The target is a DUF1871 family protein from Haemophilus, possibly a single domain of it.

Target sequence: MEINEIRTIFLKYWDPILIGDNELLIDEYDNYVNSMFGYLKRDNIDIDDIVDLLILFENEMGVETDLYTKRNVASKLIK

Starting nanobody binder, numbered sequentially along the chain: EVQLVESGGGLVQAGGSLRLSCVASGINFEDDLLAWYRQPPGNERDWVATIFEDRTRYADSVKGRFTVSRDNAKNTLYLQMNSLEPEDTATYYCWDRFNNIWGQGTLVTVSS

This is the structural model for those sequences.
């Protein structure tokens, strides 16, 4: 899974601060994208592992998406 | 063989402080998601704090009193516990999410 693919998934399916399609802000999640890129290199990572990291990111931003949103993002990152 | 070993528990009076350590062998903590849990006597194991890289999250009951940290050079996870209350009495466990391995626990008793 490449950085651009992760960024696209975050912008399209996660987007917890609602950037939408604002092209001036497309890199707003990049510190999380980079962290997820490293995290996904581990063997046998599952959806719950990814959800746990998304929870940490949301805590840092002071936001919360529902569990369905996080699990949906995770399923796209595994594939 | 992967092992996590907690230490630093003991008896402390309310308002006091303790620092718990969790030393890993057989793995490298550097890139792992790590957590502290606690099990009060006669109760279920409750989440306390999580750390990954420099990102942390705390249970509401410990926010502002507990600080999780790690020293990658020593392969050690820490829990600094300040302003301890009798309700903090529990066996404290460290957990490595990726390896799904728990330590043996260290007992903290906070007396009033």
């Amino acid at each position: 899974m490449e950085i651009n693919e992760i960024r696209t998934i975050f912008l399209k399916y996660w987007d917890p601060i609602l950037i939408g399609d604002n092209e001036l802000l497309i890199d707003e999640y990049d510190n999380y994208v980079n962290s997820m890129f490293g995290y996904l290199k581990r063997d046998n990572i599952d959806i719950d592992d990814i959800v746990d990291l998304l929870i940490l990111f949301e805590n840092e931003m002071g936001v919360e998406t529902d569990l369905y949103t996080k699990r949906n993002v995770a399923s796209k990152l595994i594939k | 063989e992967v092992q996590l070993v907690e230490s630093g528990g003991g008896l402390v009076q309310a308002g006091g402080s303790l620092r718990l350590s969790c030393v890993a062998s057989g793995i490298n903590f550097e890139d792992d998601l790590l957590a502290w849990y606690r099990q009060p006597p006669g109760n279920e194991r409750d989440w306390v704090a999580t750390i990954f890289e420099d990102r942390t999250r705390y249970a509401d009951s410990v926010k502002g009193r507990f600080t999780v940290s790690r020293d990658n050079a020593k392969n050690t996870l820490y829990l600094q516990m300040n302003s301890l209350e009798p309700e903090d009495t529990a066996t404290y466990y460290c957990w490595d999410r990726f390896n799904n391995i728990w330590g043996q626990g260290t007992l903290v008793t906070v007396s009033s």

Every structure and binding outcome described here is computed rather than measured.

With L33F+F52Y+R57F in place, the binder is predicted to fall far short of the starting sequence, which serves as the working design. Originally, binder L33 in CDR1 rests against target D52 and L56. In CDR2, F52 meets target Y39 and L53, and R57 lies along target I55 and N59. The variant has no reliable placement on the target. Added bulk may crowd the interface, but the three replacements cannot be judged separately.

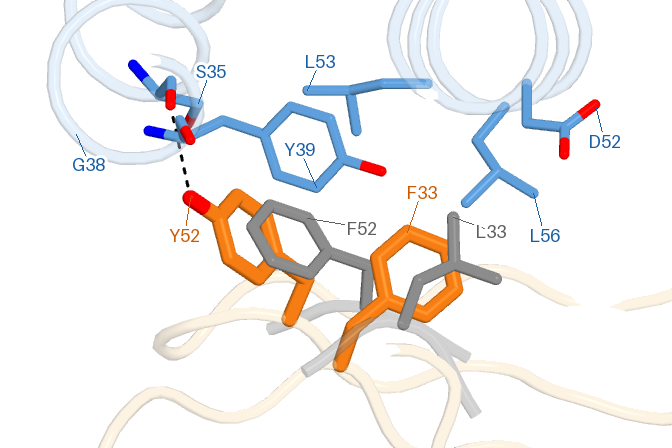
Binder replacements F52Y and L33F near target Y39, D52, L53 and L56, with old side chains in gray, new ones in orange and target residues in blue. These views use one predicted model apiece and draw its polar contacts as dashes; the description keeps to bonds found in a majority of the models.

For F98D, predicted binding deteriorates sharply relative to the working design. Binder F98, in CDR3, lays its ring against target Y39 and R42. Aspartate might seem a natural partner for that arginine, yet no convincing complex emerges. It may be unable to make up for the ring's broad surface, and the acidic target D49 nearby could repel it.

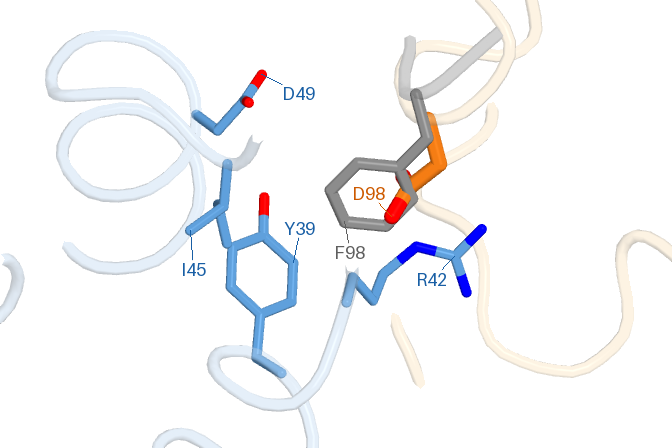
F98D overlaid on the earlier pose, with target Y39, R42, I45 and D49.

Following F52H+R57K+R97K, the target is expected to be bound far worse than by the working design. Binder R97, in CDR3, forms salt bridges with target D49 and D52 and also touches D48. Both lysines preserve charge but give up arginine's flat, hydrogen-bonding tip, while histidine offers target Y39 and L53 a smaller, more polar ring. The binding geometry becomes uncertain, and any of these changes could be responsible.

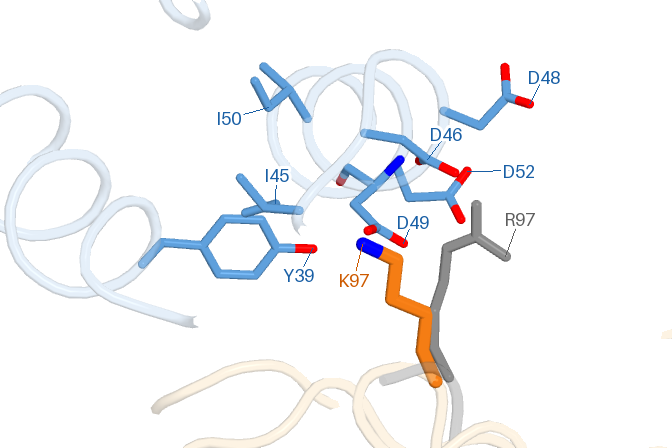
R97K overlaid on the earlier pose, with target Y39, D48, D49 and D52.

In the model, L33G amounts to a major setback. Glycine removes the binder side chain that covers target D52 and L56, and the nanobody no longer settles into a definite position. An unfilled space at the interface and a more flexible CDR1 are both plausible causes.

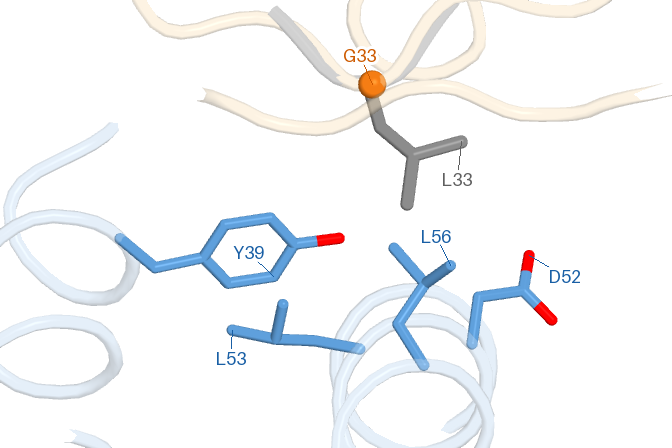
L33G overlaid on the earlier pose, with target Y39, D52, L53 and L56.

R57L reads as a loss for predicted binding. Leucine would appear well suited to target I55, which the binder's arginine touches along with N59, but the variant cannot be placed with confidence. Its branched shape may fit less easily than a flexible chain, although the contacts do not establish this.

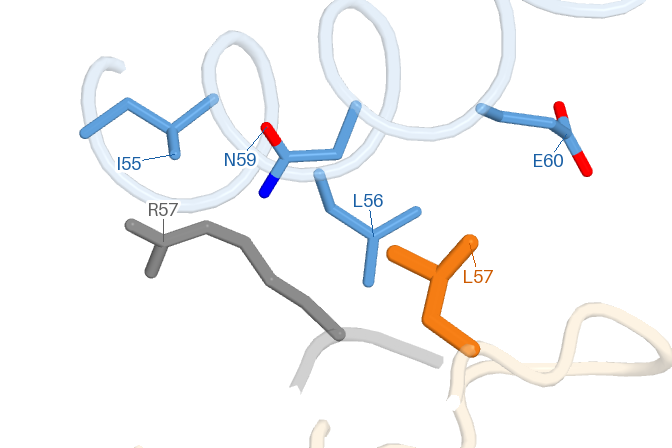
R57L beside target I55, L56, N59 and E60.

Carrying F52W+R55K+R57A, the binder underperforms the working design by a wide margin in the prediction. Binder R55, in CDR2, stretches across target Y32 and F57 and forms a salt bridge with E60. Lysine could in principle keep that bridge, but it arrives with a larger ring at binder position 52 and a shortened side chain at 57. No dependable arrangement results, and the cause remains unresolved.

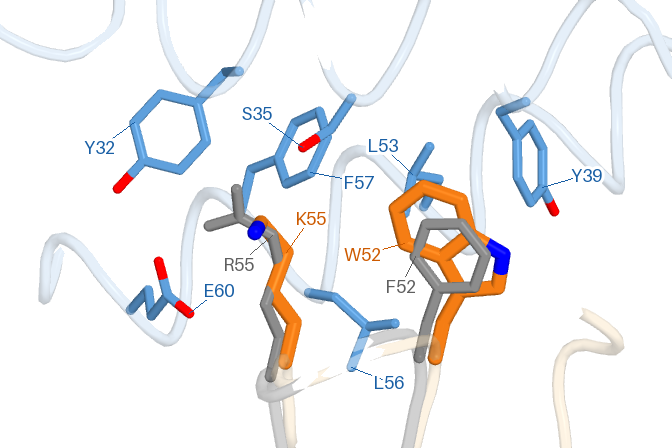
R55K and F52W among target Y32, S35, Y39, L53, F57 and E60.

With R57Y, computed binding weakens greatly. Tyrosine puts a rigid ring where the binder's arginine runs past target I55 and N59, and the complex is poorly defined. Taken with the leucine result, this suggests that the position does not reward hydrophobic bulk.

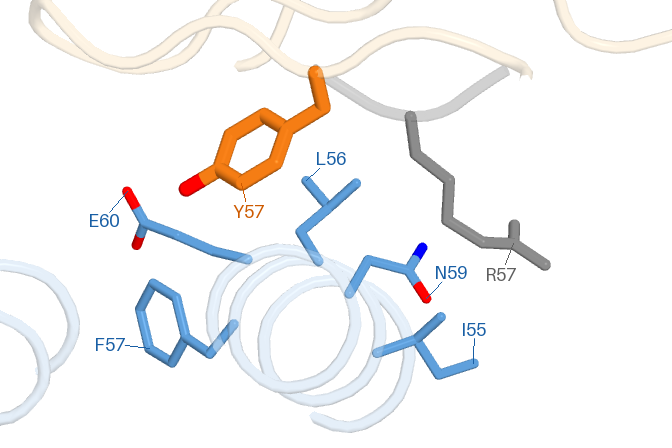
R57Y beside target I55, L56, N59 and E60.

After D32K+T50N+F98H, the target should, by prediction, be held much less well than by the working design. Binder D32, in CDR1, forms a salt bridge with target R42, so lysine would turn attraction into repulsion. Binder T50 touches target L56 and F98 touches target Y39 and R42, and both become more polar. Each replacement could contribute to the absence of a trustworthy pose.

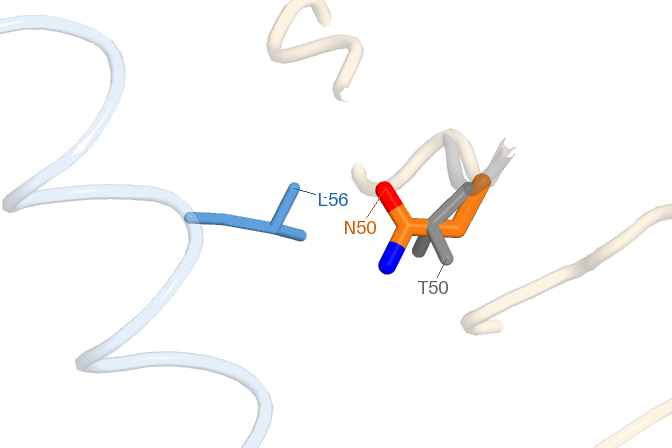
T50N overlaid on the earlier pose, with target L56.

The computed verdict on R57G is an improvement. The binder gives up its contact with target I55, and glycine only grazes L56 and N59, but its neighbours adjust. Binder R55 gains contact with target L56 and a hydrogen bond to the backbone of N31, while the backbone hydrogen bond to target N59 passes from binder T56 to Y58. Removing the side chain, or freeing the backbone, probably lets CDR2 sit more comfortably against the helix. R57G enters the working design.

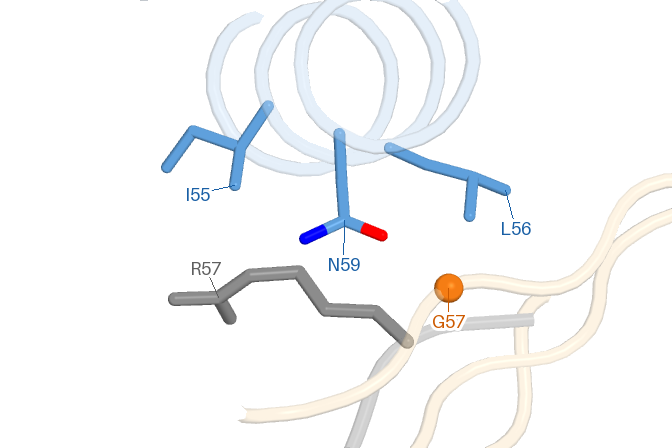
R57G beside target I55, L56 and N59.

R55P+T56R+Y58F comes across as a heavy loss for modelled binding. In the working design, binder R55 hydrogen-bonds to target N31 and S35, lies against Y32, L56 and F57, and pairs with E60. Binder T56 only brushes target L56, and Y58 reaches target N59 through a backbone bond that phenylalanine could also make. Proline may distort the loop, or the new arginine may crowd it, but without a credible pose the effects cannot be separated.

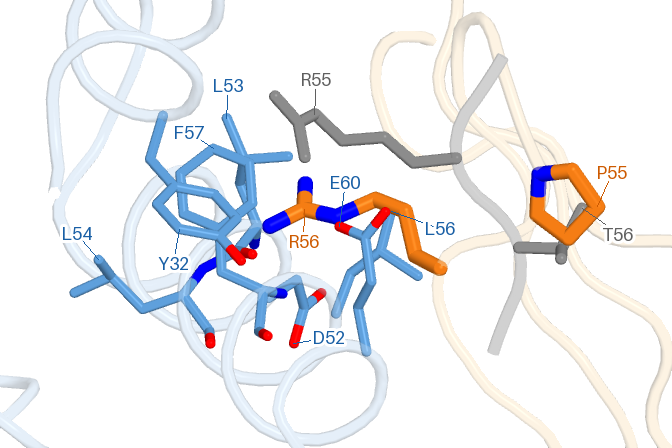
R55P and T56R overlaid on the earlier pose, with target Y32, L53, L56, F57 and E60.

With L33A in place, the binder is expected to underperform the working design. Binder L33 now sits against target Y39, D52 and L53, whereas alanine scarcely reaches Y39. The salt bridge from binder D32 to target R42 also disappears, as does the contact of binder R97 with target D48. As with glycine, the result suggests that leucine fills a space and helps position the surrounding loops.

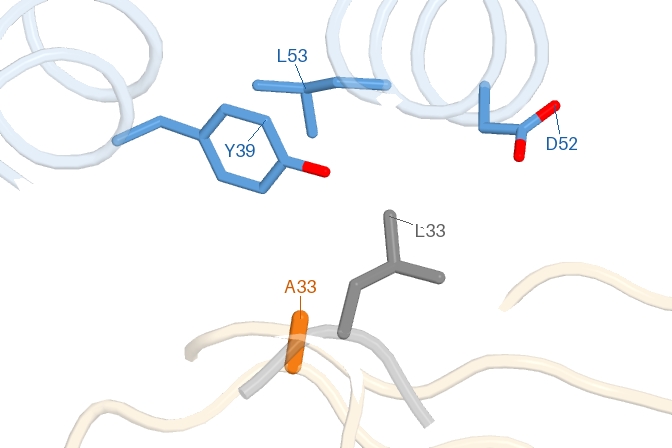
L33A beside target Y39, D52 and L53.

For F52S, binding is predicted to deteriorate severely against the working design. A small, polar serine cannot cover target Y39 and L53 as the binder's phenylalanine does, and no well-defined complex forms. This single replacement points to the ring as an anchor of the interface.

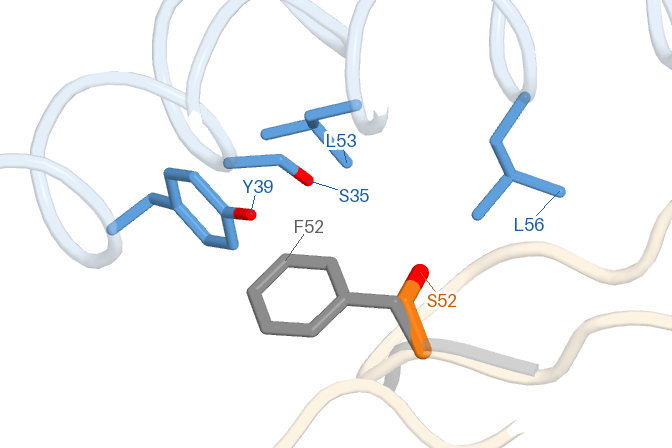
F52S overlaid on the earlier pose, with target S35, Y39, L53 and L56.

Following F52R, the model has the target bound far worse than by the working design. Arginine is large, but it brings a charge to the hydrophobic surface of target Y39 and L53, and the binder's placement is again doubtful. Size alone seems insufficient, and phenylalanine's shape and nonpolar character probably both matter.

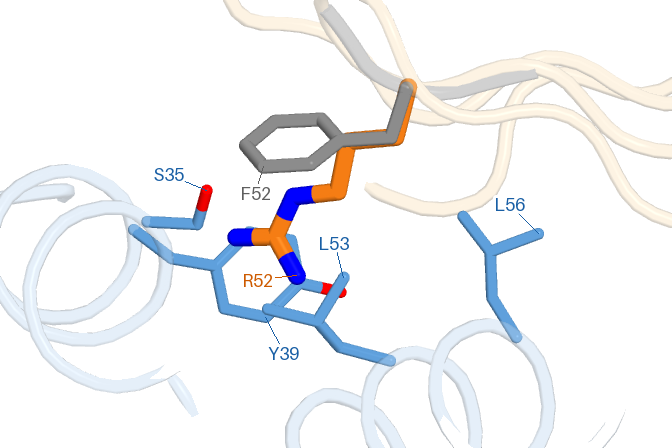
F52R overlaid on the earlier pose, with target S35, Y39, L53 and L56.

R55I represents a large predicted improvement. The binder surrenders its arginine's hydrogen bonds to target N31 and S35 and the salt bridge to E60, while isoleucine nestles against target Y32, L56, F57 and E60. Elsewhere, binder F52 gains contact with target S35, and binder L33 and R97 lose touch with target D52 and D48, respectively. This largely hydrophobic patch apparently prefers a compact nonpolar partner, perhaps because the polar bonds scarcely repay the cost of stripping water from arginine. The working design now carries R57G+R55I.

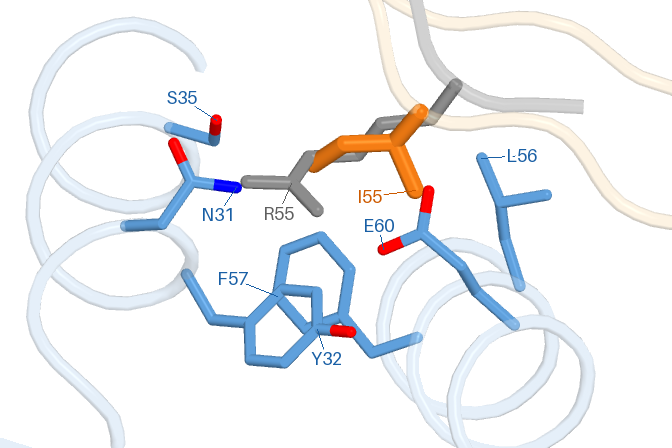
R55I among target N31, Y32, S35, L56, F57 and E60.

On the computed evidence, R97Q is a loss for binding. The binder's salt bridges to target D49 and D52 give way to hydrogen bonds from glutamine to target Y39 and D49. These neutral bonds seem not to compensate for the removal of positive charge beside an acidic patch.

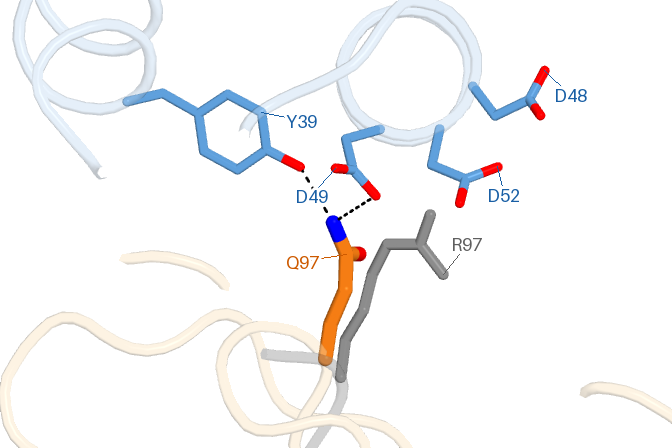
R97Q beside target Y39, D48, D49 and D52.

With F98R, the binder roughly matches the working design in predicted binding, though it adopts a different pose. Binder F98 lies against target Y39, R42 and I45, whereas the arginine forms salt bridges with target D49 and D52, touches D48 and hydrogen-bonds to its backbone. Charge pairing may offset the lost ring contacts. The replacement is not carried forward.

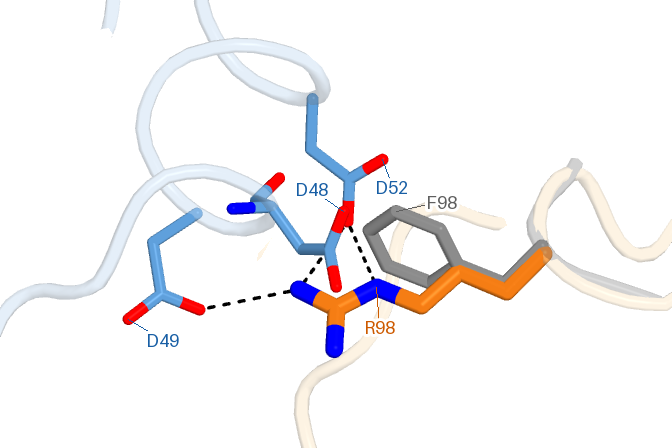
F98R with target D48, D49 and D52, the old binder overlaid on the new pose.

For R97Q+F98R+N100K, predicted binding improves on the working design. Binder Q97 exchanges the arginine's salt bridges for hydrogen bonds to target Y39, D52 and the backbone of D49. Binder position 100, previously without a steady partner, now bridges to target D49 through lysine. Binder R98 gives up the ring's contacts and lies near the like charge of target R42, a potential liability. Binder D31 gains a salt bridge to that same R42, while L33 loses contact with target Y39.

Since R97Q alone is predicted to hurt and F98R alone to change little, K100 may be restoring the charge pairing that frees glutamine to make its hydrogen bonds. N100K is never examined alone, however, so the gain belongs to the combination, and all three replacements are kept.

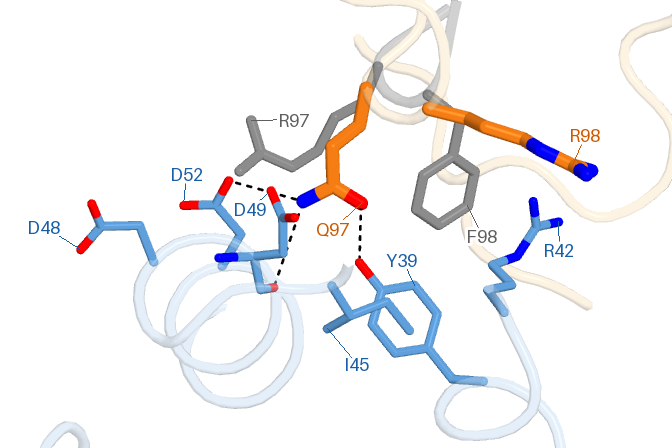
R97Q and F98R among target Y39, R42, D48, D49 and D52.

The best design overall carries R55I+R57G+R97Q+F98R+N100K. It has a confidently modelled interface and is predicted to bind far better than the starting nanobody.

Final sequence: EVQLVESGGGLVQAGGSLRLSCVASGINFEDDLLAWYRQPPGNERDWVATIFEDITGYADSVKGRFTVSRDNAKNTLYLQMNSLEPEDTATYYCWDQRNKIWGQGTLVTVSS

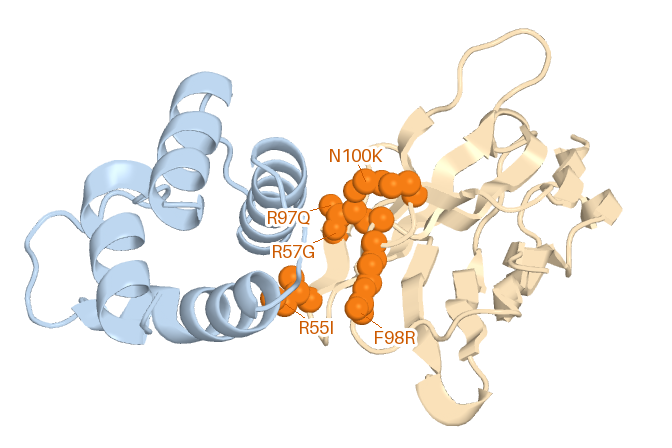
The whole final complex, with the target in pale blue, the binder in pale orange and side chains that differ from the start as orange spheres.

The predictions favor a binder that covers the target's hydrophobic helical surface with well-fitted nonpolar side chains. That means phenylalanine at binder position 52 against target Y39 and L53, leucine at 33 beside target L53, and isoleucine at 55 against target Y32, L56 and F57. Glycine is preferred at binder position 57, next to the backbone hydrogen bond from Y58 to target N59.

Around this core, the models favor complementary charge. Binder D31 and D32 pair with target R42, and CDR3 supplies a positive partner for target D49, either R97 or, better in these designs, K100 together with Q97 and R98. The predictions argue against shrinking binder position 33, placing serine or arginine at 52, adding hydrophobic bulk at 57, putting aspartate at 98, or neutralizing 97 without another positive residue to face the target's acidic patch.